Q: The target is a YdhG-like domain-containing protein from Lactobacillaceae, with this sequence: MTVIDDYIQTAAPAKQPRLRQIQAAIKAELPDATEKLSYNMPTYWQGHNLIHFAAFKHHIGIYPTPSALVAFADAVADFPHSKGAMQIPDDRELPLDLIRRLARFRLAEEQGH

The starting minibinder is: MTEEEILKQATEFARDMKEEGYKFTPEEIYEMLQEIFLENIGVYNISKDFKERFLKAMKEELQ

Predicted starting complex, target first:
């Protein structure tokens, strides 16, 4: 049981399956990262904060840093987004492959390429 | 979570982003984090001047 497991268990039951899918997708790409809370959000850390996610009333937010959103701008453009966040509305299919690529990109970036 | 705690978490975010070399404006930070702090964590008694105080705190941290 990790702090992210605890976070998911307190989320609305309807959101828990999607949050678990995101957790599993990121863990597959970041097997050595520490699960923690930063800024009150589920966070994967390996020397630096790599990627965050959180549940909101009508969407899930992914926070992979501005550099990752720029690197995957074409795919990110299909979703509501800002400089540091991509939103996945509850009625949209989870872009699990994109989430995996964002996580992998962040690890490579912090390891110096 | 109190307004003071929210400002502390947002200030930490601003500091970390600045150290990592990302350039956020105070308004960009407010937009990105407002859902995290104001709705999802159940903060109900937000002062009328909270946004203004938030933006001021971010401006000070980012300078």
């Amino acid at each position: 049981m990790t702090v992210i497991d605890d976070y998911i268990q307190t989320a609305a039951p309807a959101k828990q399956p999607r949050l678990r899918q995101i957790q599993a997708a990121i863990k597959a790409e970041l097997p050595d990262a520490t699960e923690k809370l930063s800024y009150n959000m589920p966070t994967y850390w390996q020397g630096h904060n790599l990627i965050h996610f959180a549940a909101f009333k009508h969407h899930i937010g992914i926070y992979p840093t501005p550099s990752a959103l720029v690197a995957f701008a074409d795919a990110v453009a299909d979703f509501p987004h800002s400089k540091g966040a991509m939103q996945i509305p509850d009625d949209r299919e989870l872009p699990l492959d994109l989430i995996r690529r964002l996580a992998r990109f962040r690890l490579a970036e912090e390891q110096g390429h | 979570m109190t307004e003071e705690e929210i400002l502390k978490q947002a200030t930490e975010f601003a500091r970390d982003m600045k150290e990592e070399g990302y350039k956020f404006t105070p308004e960009e930070i407010y937009e990105m984090l407002q859902e995290i702090f104001l709705e999802n964590i159940g903060v109900y008694n937000i002062s009328k001047d909270f946004k203004e105080r938030f933006l001021k705190a971010m401006k000070e941290e980012l300078q």

All structures and binding outcomes here are computed predictions, not assay results.

The first candidate is D16N/F37L. The binder's Asp16 hydrogen-bonds to the target's Tyr39, which Phe37 only grazes. Is the predicted effect on binding a gain, a loss or neutral?

A: A loss, so the starting design stays. No reliable binding pose emerges. Neutral asparagine may be a weaker partner for the tyrosine hydroxyl, though either swap could be responsible.

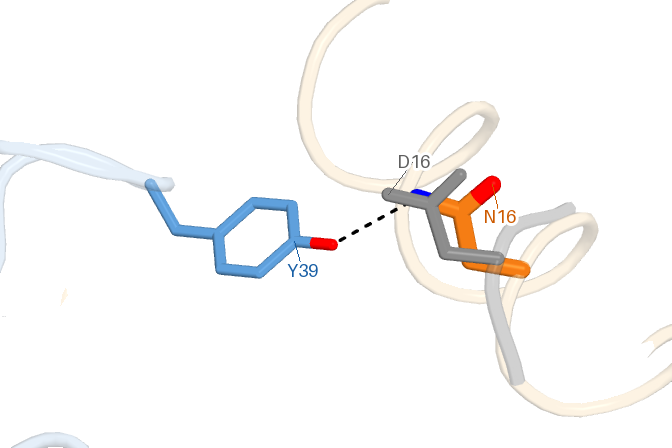
D16N beside the target's Tyr39, with the old side chain gray, the new one orange and target residues blue. In every panel, a dashed line is a polar contact in that particular model; the discussion ignores those that don't recur across predictions.

Q: M1L/D16W replaces the same aspartate, along with Met1, which brushes the target's Asn40. Does that improve or worsen predicted binding?

A: It worsens it greatly, again leaving no dependable pose. Both candidates remove Asp16, which suggests its small, charged side chain matters, though neither changes it alone.

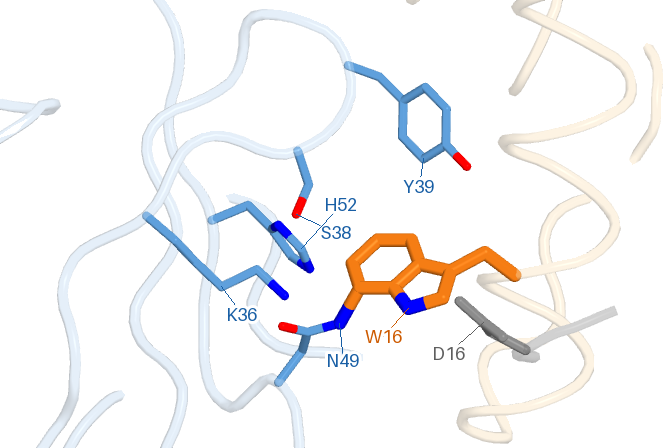
D16W with the target's Lys36, Ser38, Tyr39, Asn49 and His52.

Q: E35S/I36V alters helix 2. Glu35 rests on the target's Phe56 and hydrogen-bonds to His59, while Ile36 contacts the target's Met41, Phe56 and Tyr63. Is computed binding increased, decreased or unchanged?

A: Increased, making this the best design so far. Ser35 retains both interactions, and Val36 keeps only Phe56. Elsewhere, the binder's Met1, Gln9 and Glu31 settle against the target's Asn40, Tyr39 and Ser82, respectively. Shorter side chains may let the binder seat more closely.

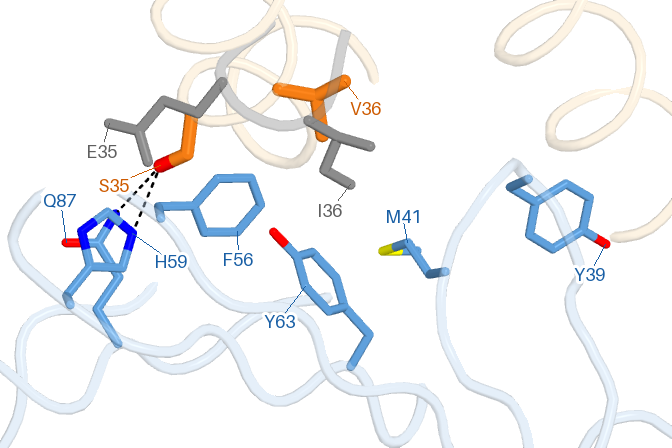
E35S/I36V with the target's Tyr39, Met41, Phe56, His59, Tyr63 and Gln87.

Q: In M32D/E60K, Met32 of helix 2 lies against the target's Tyr63, Gly84 and Ala85, while Glu60 of helix 3 has no lasting target contact. What is the expected effect?

A: It should enhance binding, and both swaps carry forward. Asp32 touches Gly84 and hydrogen-bonds to the target's Ser82 and the backbone of Lys83 and Gly84; a backbone hydrogen bond also links it to Tyr63. Lys60 makes no lasting contact either. The likely reason is that a carboxylate satisfies polar groups that methionine merely covers, although M32D is not isolated.

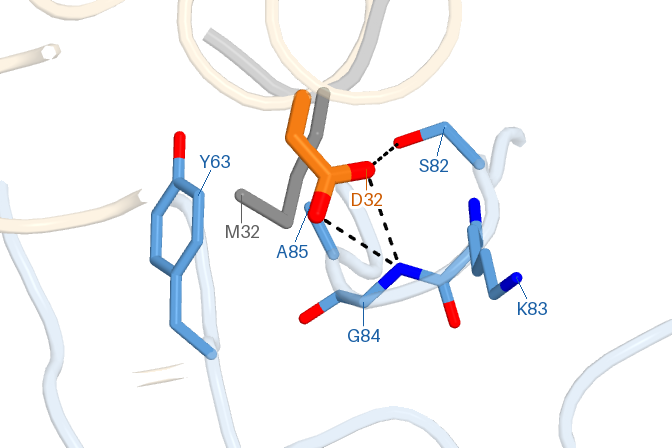
M32D among the target's Tyr63, Ser82, Lys83, Gly84 and Ala85.

Q: Phe13 in helix 1 leans on the target's Tyr39, and Glu31 in helix 2 on Ser82. Is F13V/E31D worth synthesizing for tighter binding?

A: No, it is predicted to bind far worse. Val13 still meets Tyr39, but Asp31 loses steady contact, and Asp32's backbone bond to the target's Tyr63 disappears. Aspartate may be too short here, and valine offers less surface than a ring.

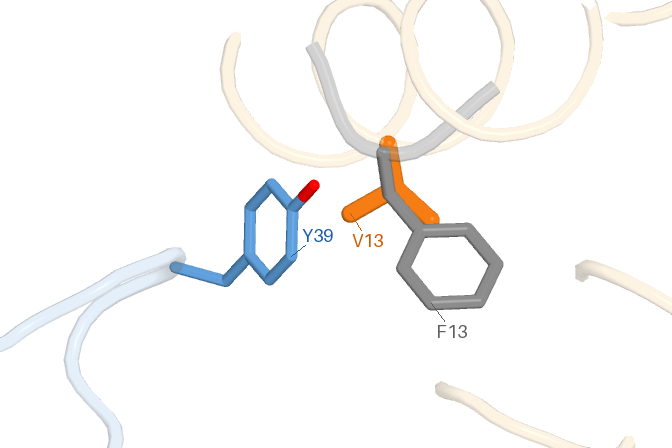
F13V next to the target's Tyr39.

Q: Next is F24Y/E39H. The binder's loop residue Phe24 sits against the target's Pro66 and Lys83. Its Glu39, in helix 2, touches the target's Phe56 and hydrogen-bonds to the Lys57 backbone. Is predicted affinity better than for the best design so far?

A: Yes, and both swaps are kept. Tyr24 preserves the ring's contacts, while His39 stays on Phe56 but drops the hydrogen bond. Histidine's ring might suit Phe56 better than a carboxylate, but the contacts do not clearly explain the gain.

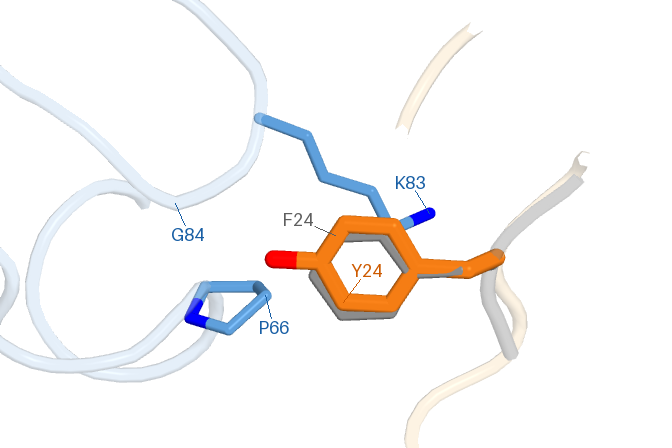
F24Y with the target's Pro66, Lys83 and Gly84.

Q: Y24D/E28Y replaces that tyrosine and Glu28 of helix 2, which lies along the target's Lys83 and forms a salt bridge with it. Gain, loss or neutral in the prediction?

A: A large loss, with no credible pose. The pair removes both the ring and the salt bridge beside Lys83, and either could be costly.

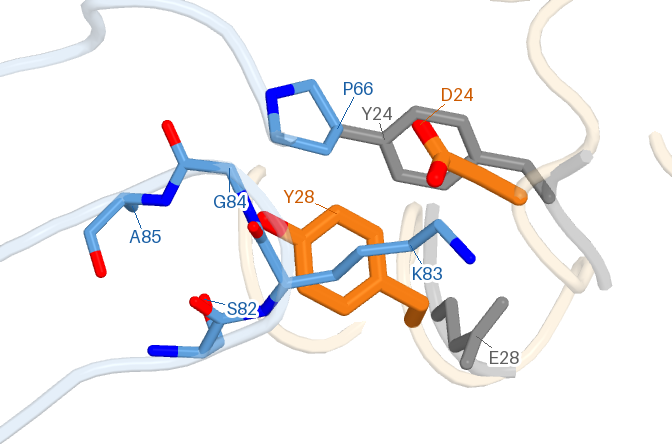
Y24D/E28Y laid onto the earlier design's pose, with the target's Pro66, Ser82, Lys83, Gly84 and Ala85.

Q: E28Y/S35K changes the same glutamate, plus Ser35, which contacts the target's Phe56 and hydrogen-bonds to His59. Does modelled binding improve or worsen?

A: It worsens sharply, and the binder again has no convincing placement. E28Y is common to both candidates, casting suspicion on the missing salt bridge, though lysine may also be a poor partner for His59.

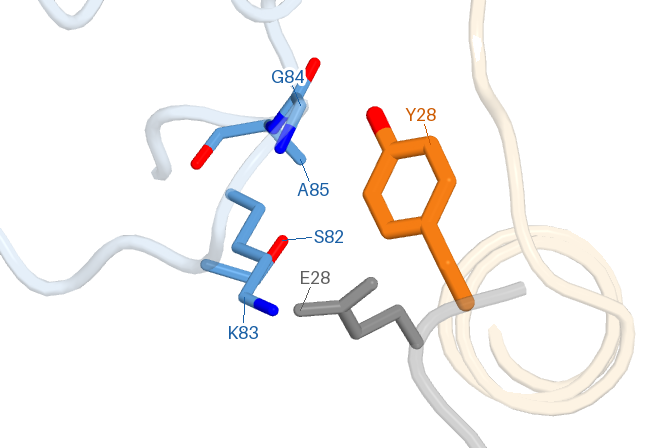
E28Y near the target's Ser82, Lys83, Gly84 and Ala85.

Q: For Q9I/E31K, Gln9 in helix 1 touches the target's Tyr39, and Glu31 touches Ser82. Is predicted binding increased, decreased or unchanged?

A: Increased, so this becomes the best design so far. Ile9 and Lys31 keep the same partners. Isoleucine plausibly gives the tyrosine ring a better nonpolar neighbour, while lysine, like glutamate, is long enough to reach Ser82. Their contributions cannot be separated.

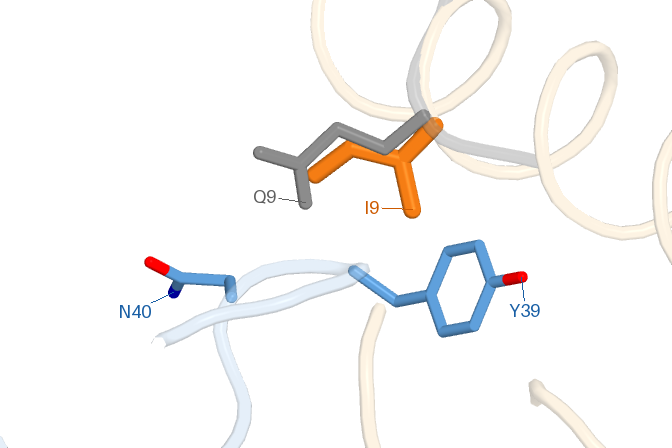
Q9I with the target's Tyr39 and Asn40.

Q: K23E/E52K reverses two charges. The loop's Lys23 makes a backbone hydrogen bond to the target's Lys83, and Glu52 in helix 3 has no stable target contact. What effect is expected?

A: Essentially none, and neither swap is kept. Glu23 makes the same bond, which probably depends little on the side chain, and Lys52 remains uninvolved.

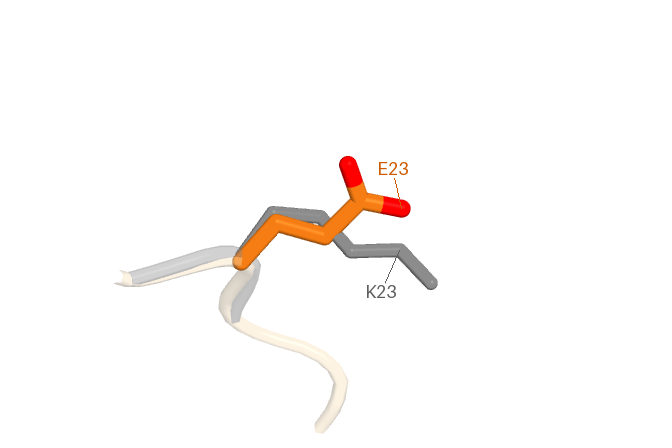
K23E, with no target residue near enough to be drawn.

Q: Tyr24 rests on the target's Pro66 and Lys83, and Val36 on Phe56. Is Y24V/V36F worth making for tighter binding?

A: No, the prediction is much worse, with no trustworthy pose. Valine may cover Pro66 poorly, and phenylalanine may crowd a site that accommodates valine or isoleucine.

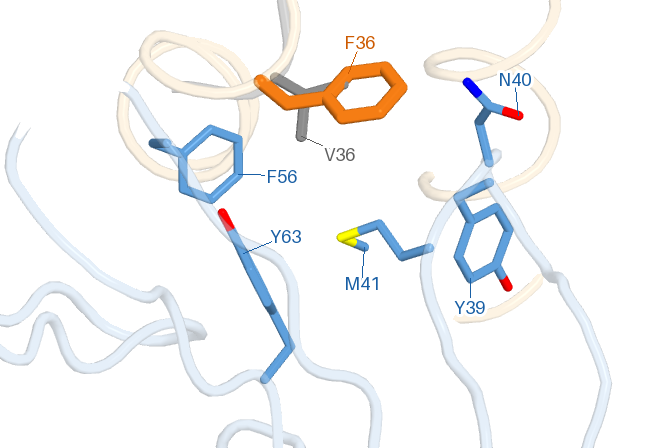
V36F with the target's Tyr39, Asn40, Met41, Phe56 and Tyr63.

Q: In S35D/H39F, both original residues touch the target's Phe56, and Ser35 also hydrogen-bonds to His59. Does predicted affinity exceed that of the best design so far?

A: No, it is about equal, so the swaps are left behind. Asp35 contacts the target's Phe56 and His59 and hydrogen-bonds to His59 and Gln87. Phe39 lies against the target's Phe56 and Lys57. The cost of stripping water from aspartate may offset the extra contacts.

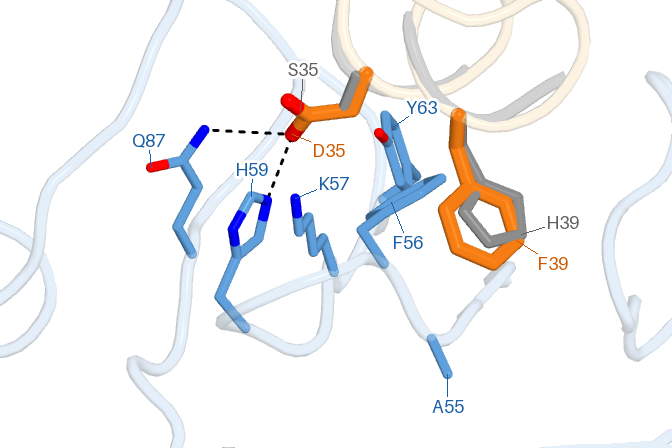
S35D/H39F with the target's Ala55, Phe56, Lys57, His59, Tyr63 and Gln87.

Q: E12K/E28L replaces Glu12 in helix 1, which skims the target's Tyr39, and Glu28, the salt-bridge partner of Lys83. Is that a predicted gain, loss or neutral change?

A: A large loss, and the binder adopts a different pose. Lys12 has no steady partner, and Leu28 only grazes the target's His48. Every candidate lacking Glu28 has fared badly, suggesting its charge helps position the binder, though another swap always accompanies its removal.

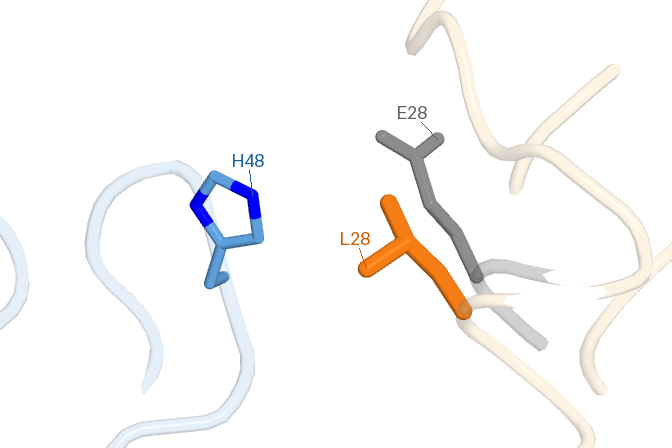
E28L and the target's His48, with the old binder laid onto the new pose.

Q: Now E20K/N40Y. Glu20 in helix 1 hydrogen-bonds to the target's His48 but sits near the like-charged Glu110. The binder's Asn40 in helix 2 hydrogen-bonds to the target's Asn40. Does computed binding improve or worsen?

A: Neither; it looks neutral, and the pair is not retained. Lys20 and Tyr40 preserve those hydrogen bonds, and Ser35 adds one to the target's Gln87. Lys20 forms a salt bridge with Glu110 but approaches the target's positive Arg106, probably trading one repulsion for another.

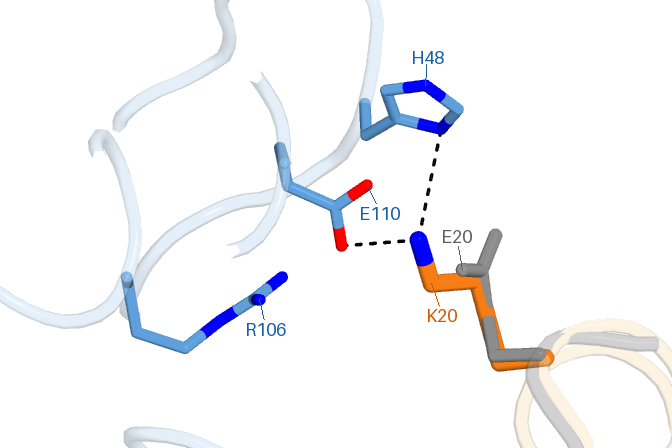
E20K with the target's His48, Arg106 and Glu110.

Q: In D16P/Y22M, Asp16 touches and hydrogen-bonds to the target's Tyr39. The loop's Tyr22 lies on the target's Thr65 and Pro66 and hydrogen-bonds to Thr65 and Ser67. Is predicted binding increased, decreased or unchanged?

A: Greatly decreased. Pro16 loses steady contact, and Met22 retains only Pro66. Asp32 picks up the target's Ala85 but loses its Tyr63 backbone bond, and Glu20 loses its bond to His48. Proline may distort helix 1, and neither new side chain can replace the lost hydrogen bonding.

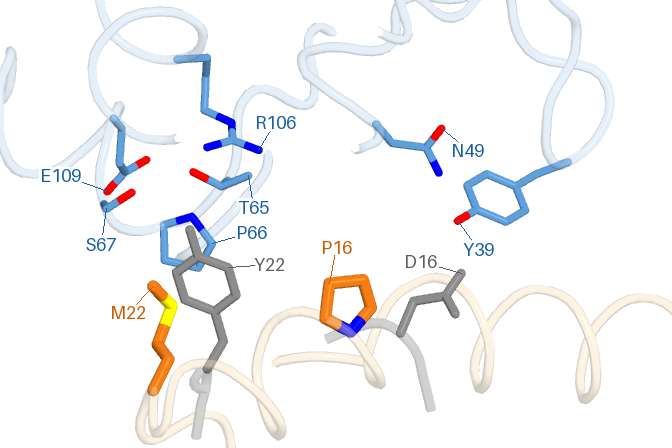
D16P/Y22M with the target's Tyr39, Asn49, Thr65, Pro66, Ser67, Arg106 and Glu109.

Q: F13I/Y24G replaces Phe13, against the target's Tyr39, and Tyr24, against Pro66 and Lys83. What is the expected effect?

A: It should diminish binding greatly. Ile13 still meets Tyr39 and Glu20 gains packing against the target's His48, but Gly24 has no stable contact, and Tyr22 lets go of the target's Thr65 and Ser67. Glycine probably loosens the loop, though F13I may contribute.

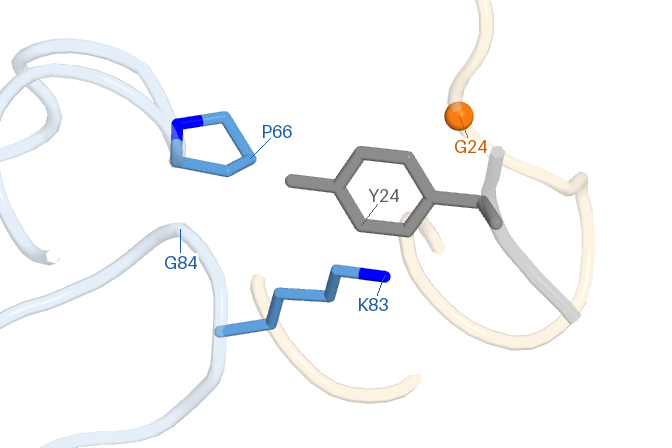
Y24G with the target's Pro66, Lys83 and Gly84.

Q: Which design is best overall?

A: The one carrying Q9I/F24Y/E31K/M32D/E35S/I36V/E39H/E60K, predicted to bind far better than the start, with a confidently modelled interface: MTEEEILKIATEFARDMKEEGYKYTPEEIYKDLQSVFLHNIGVYNISKDFKERFLKAMKKELQ

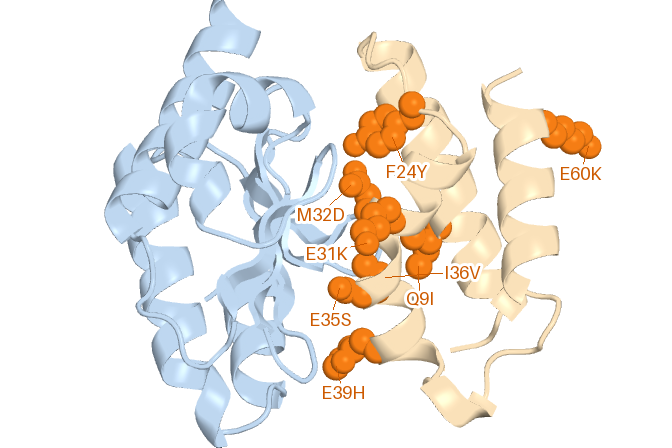
The final complex, with the target pale blue, the binder pale orange and side chains that differ from the start as orange spheres.

Q: What does this target want from a binder?

A: Around the target's Tyr39, the predictions favor nonpolar Ile9 and aromatic Phe13, with Asp16 for hydrogen bonding. In the binder's loop, they favor Tyr22 against the target's Thr65, Pro66 and Ser67, and an aromatic ring at 24 against Pro66 and Lys83.

Along helix 2, they favor acidic Glu28 for the target's Lys83, a long side chain at 31 for Ser82, and Asp32 for the polar groups from Ser82 to Gly84. Near the target's Phe56 and His59, a small hydrogen-bonding residue at 35, compact Val36 and a ring at 39 fit well. Binder positions 20, 23, 40 and 52 appear more tolerant.

The predictions argue against replacing Asp16, Tyr22 or Glu28, removing the rings at 13 or 24, shortening 31, or placing lysine at 35 or phenylalanine at 36. Because every swap comes paired with another, each single-position preference remains an inference.